The target is a DUF4258 domain-containing protein from Gammaproteobacteria, or possibly one domain of it, with this sequence: MAKTAQSIAAELNEIMRKNGNECMTLKWAQFYKVCERERIADVIMENIAKHMKKNDLHIIYGNNVIVVRDFCWNPVMI

Its site consists of a helix, the loop leading into it, part of an earlier helix and the N-terminus. The binder is an antibody Fv with a heavy chain (HC) and a light chain (LC), starting as: VH: DVQLQESGPSLVKPSQTLSLTCSVTGDSITSGSWSWIRKFPGNRLEYMGYVNFEGKTYYNPSLKSRISITRDTSKNQYYLDLNSVTTEDTATYYCANLARGYWGQGTLVTVSA VL: DIVLTQSPATLSVTPGNSVSLSCRASQSISEDLHWYQQKSHESPRLLIKYVDERLSGIPSRFRGRGRGTRFRLSINSVETEDFGMYFCQQIRVEPLTFGGGTKLEIK

Folding the sequences together gives this model.
């Protein structure tokens, strides 16, 4: 049974809590280790993002994988 | 205005390789995951596999020894090869980006002696 | 593989009446279910993501419900353009799988 997006989201939430609980960056190799995968489809990545929002987490898939918790962040002056 | 278009032969003989091309316009195949799905007579849909944004592939275990999916990013095309076909491989073949809901119009491939 | 069983196989309805289509999963898929429509000689059209999230341009008469193993697609006041095949799809576990479909036809 492949690791589900729900389970992946739960694990990322725990890693966040252990690492300051505001934001973190994972290299793709680290993200793949959490997913227990060597490859991933964008439909599964979308599913992970969906389940992470249940814990007020946002995931950004860039050159690295960025996870941010939705706090009451202070806006910048512009 | 993303368009996907399947092309290839409509008739293939048993034991041969079924080869199809999906031409994508309006989006880059290096963005997202690009799948092949087939619909058998009787309306059963089967997810065959994908090539993702990194160029890595996944194949349905039911087809793993027979299927190959490749891409050519310079042509913005990706390809299906299905080896050793039988009449049970007769189906309408679709290329698709499932996350974004993009589908080609489909191409019927008949496997017949 | 996760098996999705759709029922009924065929549903005959007079335009203006409402229908409900069933999709049952062989194991829990939480909310990880999409709905497609496929009209004759067309490709599948994604209608609803994640049980109840209609895509842009999908009429509000299409409504989804369910969680876990039991899901339904309702079409309130069926219109003539709604006839065709309807498929559910799970996106929780690879290989992704589709239901066998429900044909919605005019009575």
């Amino acid at each position: 049974m492949a690791k589900t997006a729900q389970s992946i989201a739960a694990e990322l939430n725990e890693i966040m809590r252990k690492n300051g609980n505001e934001c973190m960056t994972l290299k793709w190799a680290q993200f793949y280790k959490v997913c227990e995968r060597e490859r991933i489809a964008d439909v599964i990545m979308e599913n992970i993002a969906k389940h992470m929002k249940k814990n007020d987490l946002h995931i950004i898939y860039g050159n690295n994988v960025i996870v941010v918790r939705d706090f009451c962040w202070n806006p910048v002056m512009i | 205005d993303v368009q996907l278009q399947e092309s290839g032969p409509s008739l293939v003989k048993p034991s041969q390789t079924l080869s199809l091309t999906c031409s994508v316009t309006g989006d880059s195949i290096t963005s997202g995951s690009w799948s092949w799905i087939r619909k058998f007579p009787g309306n059963r849909l089967e997810y065959m596999g994908y090539v993702n944004f990194e160029g890595k592939t996944y194949y349905n275990p039911s087809l793993k020894s027979r299927i190959s999916i490749t891409r050519d990013t310079s042509k913005n095309q990706y390809y299906l090869d299905l080896n050793s076909v039988t009449t049970e491989d007769t189906a309408t073949y679709y290329c698709a980006n499932l996350a974004r809901g993009y589908w080609g119009q489909g191409t019927l491939v008949t496997v017949s002696a | 593989d996760i098996v999705l069983t759709q029922s009924p196989a065929t549903l005959s309805v007079t335009p203006g009446n409402s229908v409900s289509l069933s999709c049952r999963a062989s194991q829990s898929i939480s909310e990880d279910l999409h709905w497609y429509q496929q009209k004759s000689h067309e490709s599948p059209r994604l209608l609803i993501k994640y049980v109840d999230e209609r895509l842009s341009g999908i009429p509000s008469r299409f409504r989804g419900r369910g969680r876990g193993t039991r899901f339904r697609l309702s079409i309130n006041s069926v219109e003539t353009e709604d006839f065709g095949m309807y498929f559910c799809q799970q996106i929780r576990v690879e290989p992704l799988t589709f239901g066998g479909g429900t044909k919605l036809e005019i009575k």

Every structure and binding effect here, however believable, is computed rather than measured. Numbering runs sequentially along each chain and follows no antibody scheme. Binder residues carry HC or LC, and all others belong to the target.

In the starting model, HC covers the loop around Arg39, Ile40 and Ala41, while LC follows the helix from hydrophobic Val43 and Ile44 to polar Glu46, Asn47, Lys50, His51 and Lys54. Each mutant is made from, and compared with, the incumbent, meaning the best design so far.

Briefly, what does LC Tyr50Lys/Glu53Asp do to binding? It is predicted to impair it severely. In the incumbent, LC Tyr50 lies against Glu46, Asn47 and Lys50 and hydrogen-bonds to the Asn47 backbone, while LC Glu53 forms a salt bridge with Lys50. The mutant has no reliable modelled placement. A new lysine beside target Lys50 may be repelled, though the substitutions are not tested separately.

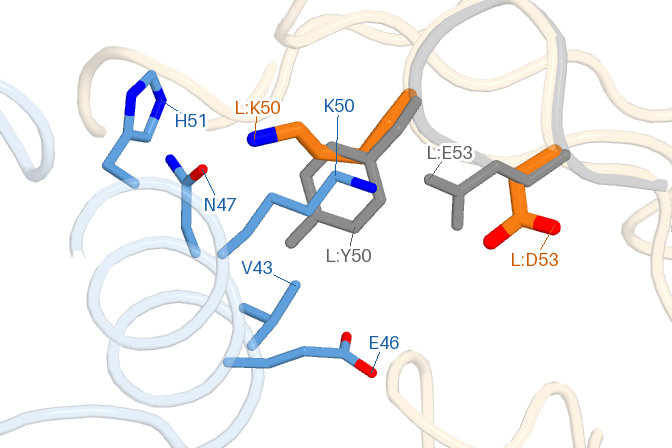
LC Tyr50Lys/Glu53Asp is overlaid on the incumbent's pose near Glu46, Asn47 and Lys50, with old side chains gray, new ones orange and target residues blue. Throughout, dashed lines are the polar contacts of just the one model drawn; the text counts only contacts that most of the models share.

After HC Tyr50Arg/LC Gln27Leu, how well does this antibody bind? Far less well, the prediction says, and its position becomes uncertain. HC Tyr50 rests on Ile40 and Ala41 and hydrogen-bonds to the Ala41 backbone, whereas LC Gln27 only grazes Met1. Putting a charge against that nonpolar patch seems the likelier problem.

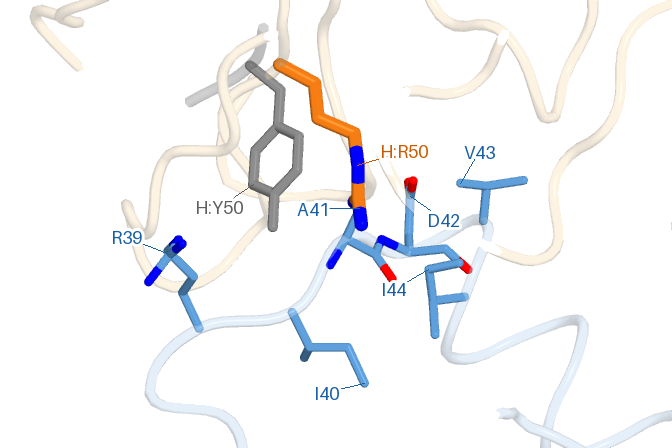
HC Tyr50Arg is overlaid on the incumbent's pose beside Arg39, Ile40 and Ala41.

Would HC Asn52Arg/Tyr58Thr hurt the binder's grip on the target? Yes, it is expected to weaken binding greatly, with no dependable complex emerging. HC Asn52 hydrogen-bonds to the Ile40 backbone, and HC Tyr58 lies against Arg39. Arginine may be too long for the first role, and threonine too short for the second.

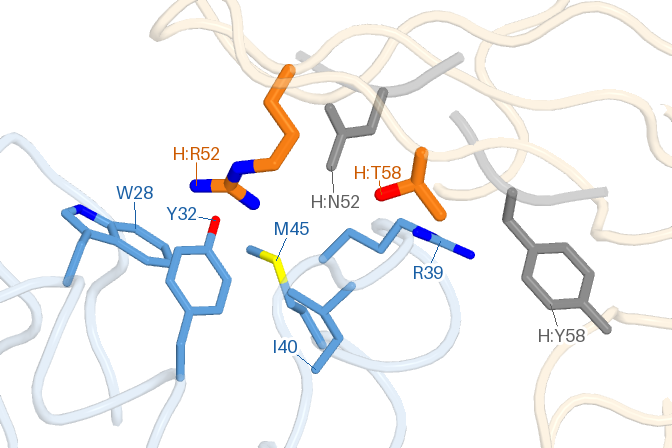
HC Asn52Arg/Tyr58Thr is shown with Trp28, Tyr32, Arg39 and Ile40.

Is HC Thr57Leu/LC Glu53Asp a gain, a loss or a wash? A predicted loss. HC Leu57 keeps the backbone hydrogen bond to Arg39, and LC Asp53 keeps the salt bridge to Lys50, so the contacts do not explain the decline.

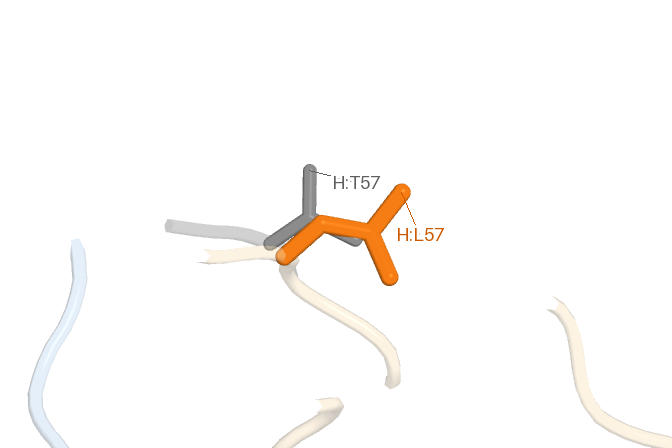
HC Thr57Leu is shown with no target residue close enough to draw.

What does LC Tyr50Arg do to binding? It sharply impairs it in the model. The arginine hydrogen-bonds to Asn47 and touches Lys50, but lacks the tyrosine's packing against Glu46 and Asn47. LC Glu94 also loses contact with Ile44. This single substitution suggests that a long, positive side chain is ill suited to a helix face bearing Lys50 and Lys54.

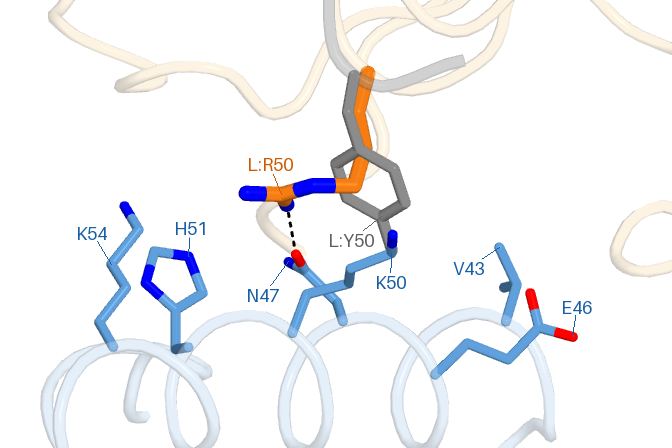
LC Tyr50Arg is shown with Glu46, Asn47, Lys50 and Lys54.

After HC Thr57Pro/Tyr58Thr, how well does the antibody bind? Much less well by prediction, with no trustworthy pose. HC Thr57 hydrogen-bonds to Arg39 through its backbone, which proline could distort, and replacing HC Tyr58 removes the ring against that same arginine. Both mutants carrying HC Tyr58Thr fare badly, hinting that the ring matters without isolating it.

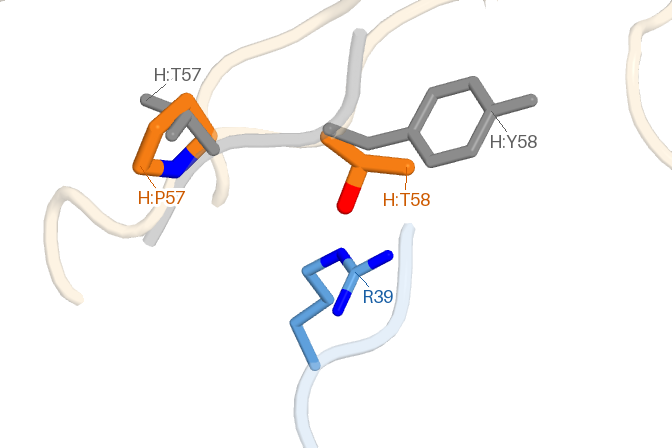
HC Thr57Pro/Tyr58Thr is overlaid on the incumbent's pose beside Arg39.

Would HC Tyr50Gln loosen the binder's hold? Yes, computed binding weakens drastically, and the antibody cannot be placed with confidence. Glutamine can form hydrogen bonds but lacks the broad ring that covers Ile40 and Ala41. Since the arginine mutant also fares badly, losing that ring is a better common explanation than charge.

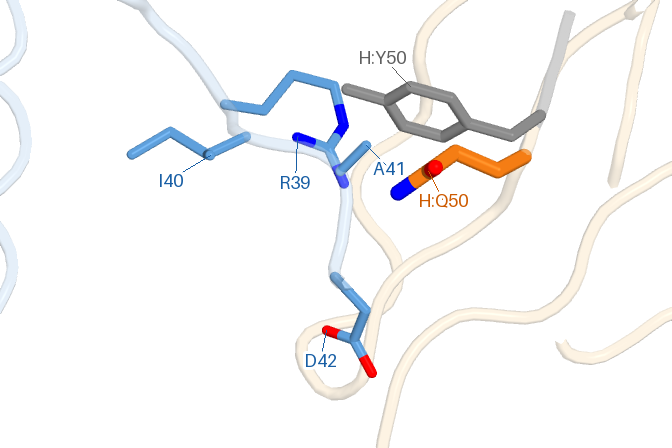
HC Tyr50Gln is shown with Arg39, Ile40, Ala41 and Asp42.

A quick check on LC Leu96Phe: gain, loss or wash? A predicted gain, and this mutant becomes the incumbent. Leucine only brushes Val43 and Ile44, whereas phenylalanine packs against both and against Ala41, apparently filling a hydrophobic gap. Nearby, LC Tyr50 gains hydrogen bonds to Glu46 and Asn47, while LC Asp32 loses its bonds to Asn47 and His51.

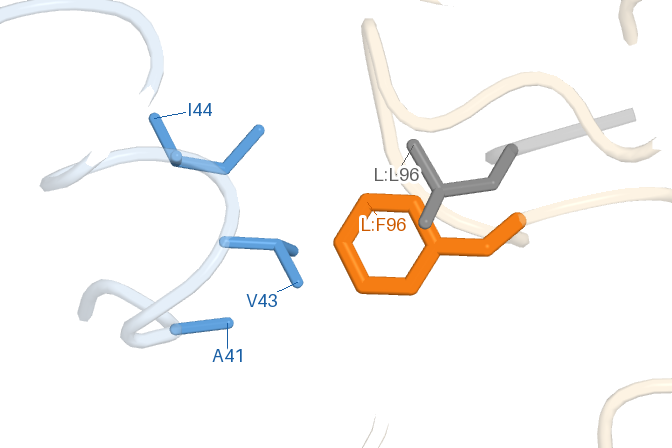
LC Leu96Phe is shown with Ala41, Val43 and Ile44.

In short, how does LC Phe96Trp affect binding? It is predicted to impair it, so phenylalanine stays. Tryptophan still meets Ala41, Val43 and Ile44, and hydrogen bonds elsewhere are both gained and lost. The contacts give no clear cause, although the larger ring may fit the space less comfortably.

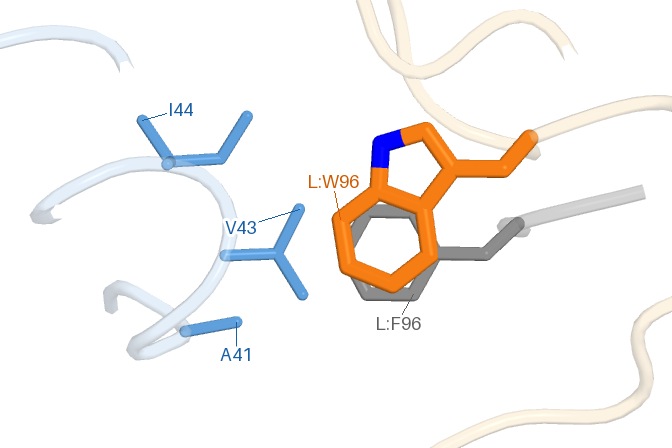
LC Phe96Trp is shown with Ala41, Val43 and Ile44.

With HC Ser33His/LC Tyr50Asp, how well does the antibody bind? Far less well than before, according to a prediction that finds no convincing arrangement. Little HC Ser33 nestles against Ala41 and Asp42 and hydrogen-bonds with the latter, so histidine may crowd it. Aspartate gives up the LC Tyr50 ring and could be repelled by Glu46. Either substitution might be responsible.

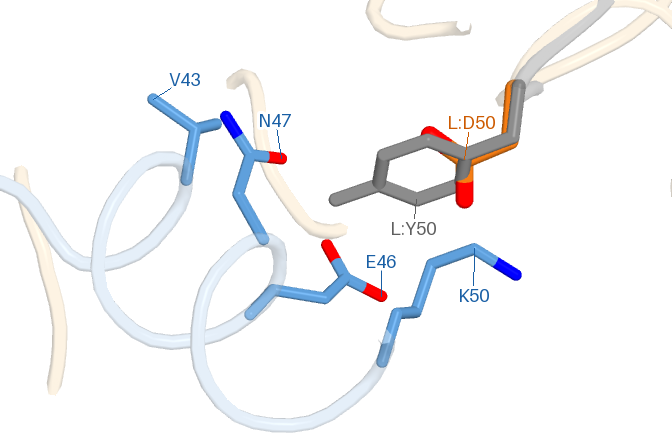
LC Tyr50Asp is overlaid on the incumbent's pose near Glu46, Asn47 and Lys50.

Would HC Gly101Gln hurt the binder's grip? No, predicted binding holds about steady, and the incumbent stays. Neither residue makes a lasting contact with the target. HC Ser33 loses its packing against Asp42 and LC Tyr50 its hydrogen bond to Glu46, apparently at little cost.

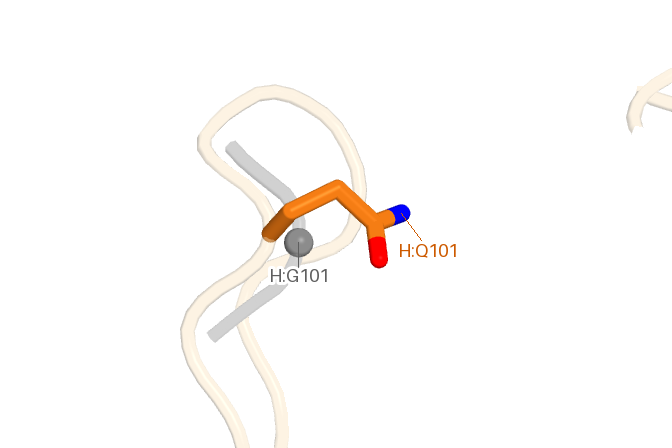
HC Gly101Gln is shown with no target residue within drawing range.

Is HC Asn97Ser/LC Arg92Leu a gain, a loss or a wash? A computed wash, so neither substitution is kept. HC Asn97 has only a glancing contact with Asp42 to lose, and LC Leu92 rests against Thr4 as the arginine does. Hydrogen bonds to Asn47 shift from LC Tyr50 and LC Ile91 to LC Asp32, perhaps compensating in part.

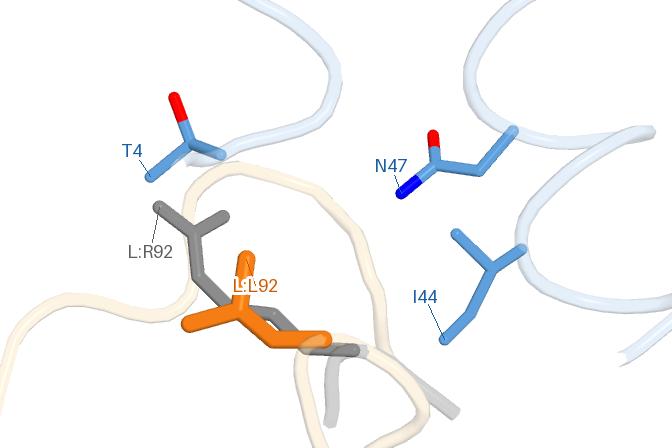
LC Arg92Leu is shown with Thr4, Ile44 and Asn47.

Briefly, what does LC Tyr50Gln/Glu53Asp do to binding? It improves it in the model, and both substitutions join the incumbent. LC Gln50 gives up the ring's packing against Glu46 and Asn47 but still lies against Lys50. It hydrogen-bonds to Asn47, to the Glu46 backbone and, through its own backbone, to Lys50. LC Asp53 makes no stable contact, and the Lys50 salt bridge passes to LC Asp52. A neutral amide plausibly suits this polar surface, though the credit belongs to the pair.

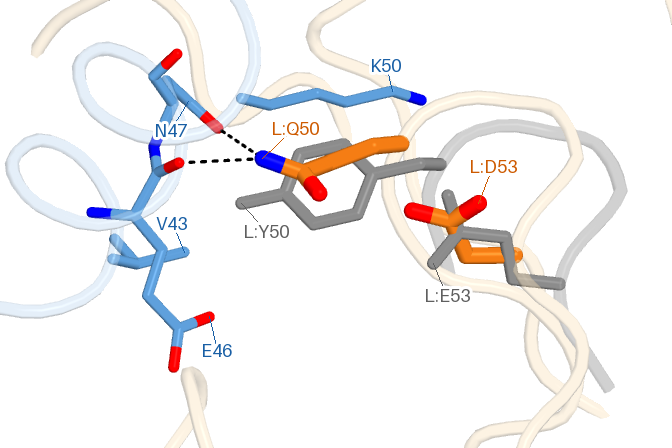
LC Tyr50Gln/Glu53Asp is shown with Val43, Glu46, Asn47 and Lys50.

After HC Ser33Leu/Phe53Leu, how well does the antibody bind? It is expected to bind far less well, and no reliable pose is found. Leucine cannot reproduce the hydroxyl bonding of HC Ser33 to Asp42 and, like histidine, may be too bulky. HC Phe53 sits against Trp28, Ile40 and Met45, a hydrophobic cluster that leucine may cover less fully. The two effects cannot be separated.

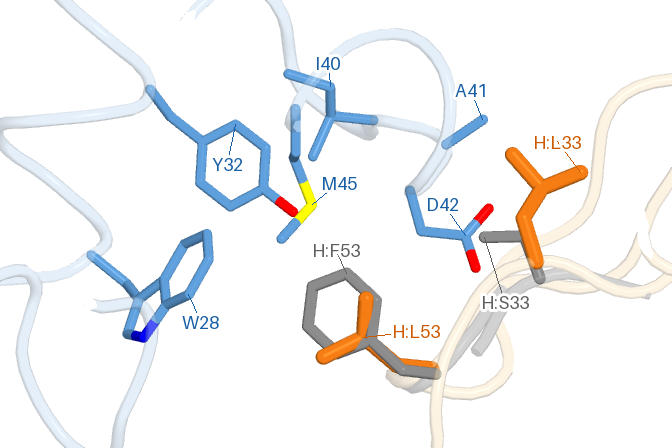
HC Ser33Leu/Phe53Leu is overlaid on the incumbent's pose near Trp28, Ile40, Asp42 and Met45.

Would HC Glu54Ser/LC Arg92Lys weaken the hold on the target? Yes, modelled binding declines. Serine loses the glutamate's hydrogen bond and packing with Tyr32. Lysine stays against Thr4 but drops the arginine's hydrogen bond to the Ala2 backbone. Shorter reach at either position could explain the result.

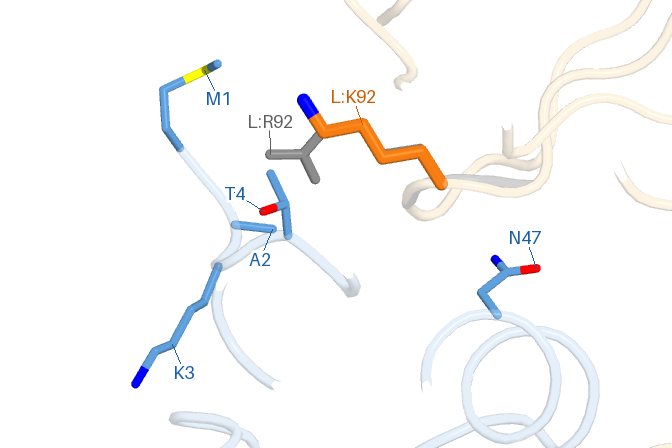
LC Arg92Lys is shown with Met1, Ala2, Lys3 and Thr4.

A quick check on LC Asp53Leu/Phe96Leu: gain, loss or wash? A large predicted loss. LC Leu96 again merely skims Val43 and Ile44, undoing the phenylalanine's packing. Neither residue at LC 53 steadily touches the target, but the neighboring salt bridge from LC Asp52 to Lys50 disappears. The earlier single substitution implicates the lost ring, and the lost acid may add to the damage.

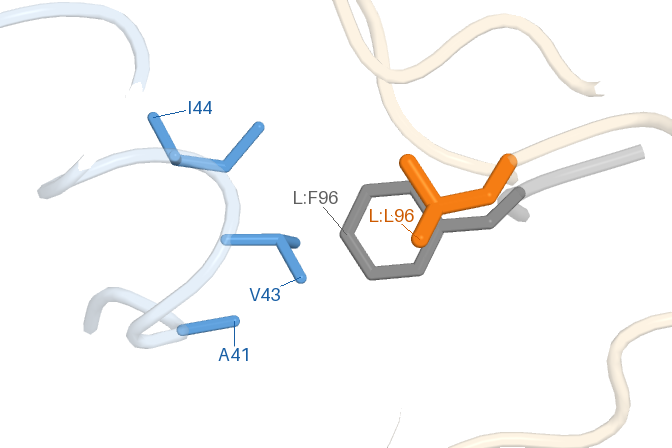
LC Phe96Leu is shown with Ala41, Val43 and Ile44.

What does LC Asp32Glu/Asp52Gly do to binding? It is predicted to improve it, and this mutant becomes the incumbent. LC Asp32 only packs against Asn47, whereas glutamate also hydrogen-bonds to Asn47 and His51, presumably thanks to its extra length. LC Gly52 gives up the salt bridge to Lys50, but LC Asp53 supplies one in the resulting complex. Neither substitution is tested alone.

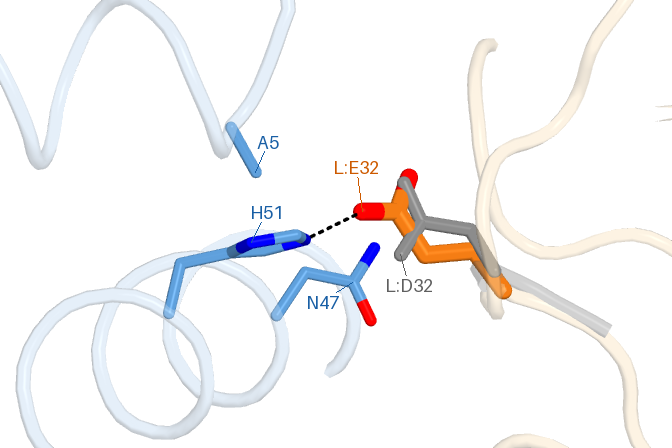
LC Asp32Glu is shown with Ala5, Asn47 and His51.

The best design overall carries LC Asp32Glu/Tyr50Gln/Asp52Gly/Glu53Asp/Leu96Phe with HC unchanged. Its interface is confidently modelled, and it is predicted to bind far better than the starting antibody. Its sequence is: VH: DVQLQESGPSLVKPSQTLSLTCSVTGDSITSGSWSWIRKFPGNRLEYMGYVNFEGKTYYNPSLKSRISITRDTSKNQYYLDLNSVTTEDTATYYCANLARGYWGQGTLVTVSA VL: DIVLTQSPATLSVTPGNSVSLSCRASQSISEELHWYQQKSHESPRLLIKQVGDRLSGIPSRFRGRGRGTRFRLSINSVETEDFGMYFCQQIRVEPFTFGGGTKLEIK

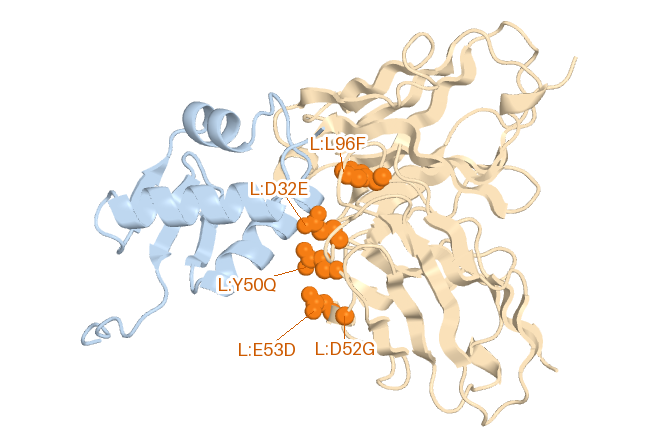
The whole final complex is shown with the target pale blue, the binder pale orange and side chains that differ from the start as orange spheres.

Around the target's loop, the predictions favor aromatic rings and compact hydrogen-bonding residues. The clearest case is HC Tyr50 against Ile40 and Ala41. Paired substitutions also support keeping HC Phe53 against Trp28, Ile40 and Met45, HC Tyr58 against Arg39, HC Asn52 at the Ile40 backbone and a small HC Ser33 beside Asp42, with weaker evidence for HC Glu54 at Tyr32.

Along the helix, they favor phenylalanine at LC 96 over the smaller leucine or the larger tryptophan for covering Ala41, Val43 and Ile44. The polar stretch is best served, in the combinations tried, by neutral glutamine at LC 50, glutamate at LC 32 reaching Asn47 and His51, and a nearby acid to pair with Lys50. The predictions argue against charged residues at LC 50, bulk at HC 33 and removing the HC rings that cover the loop.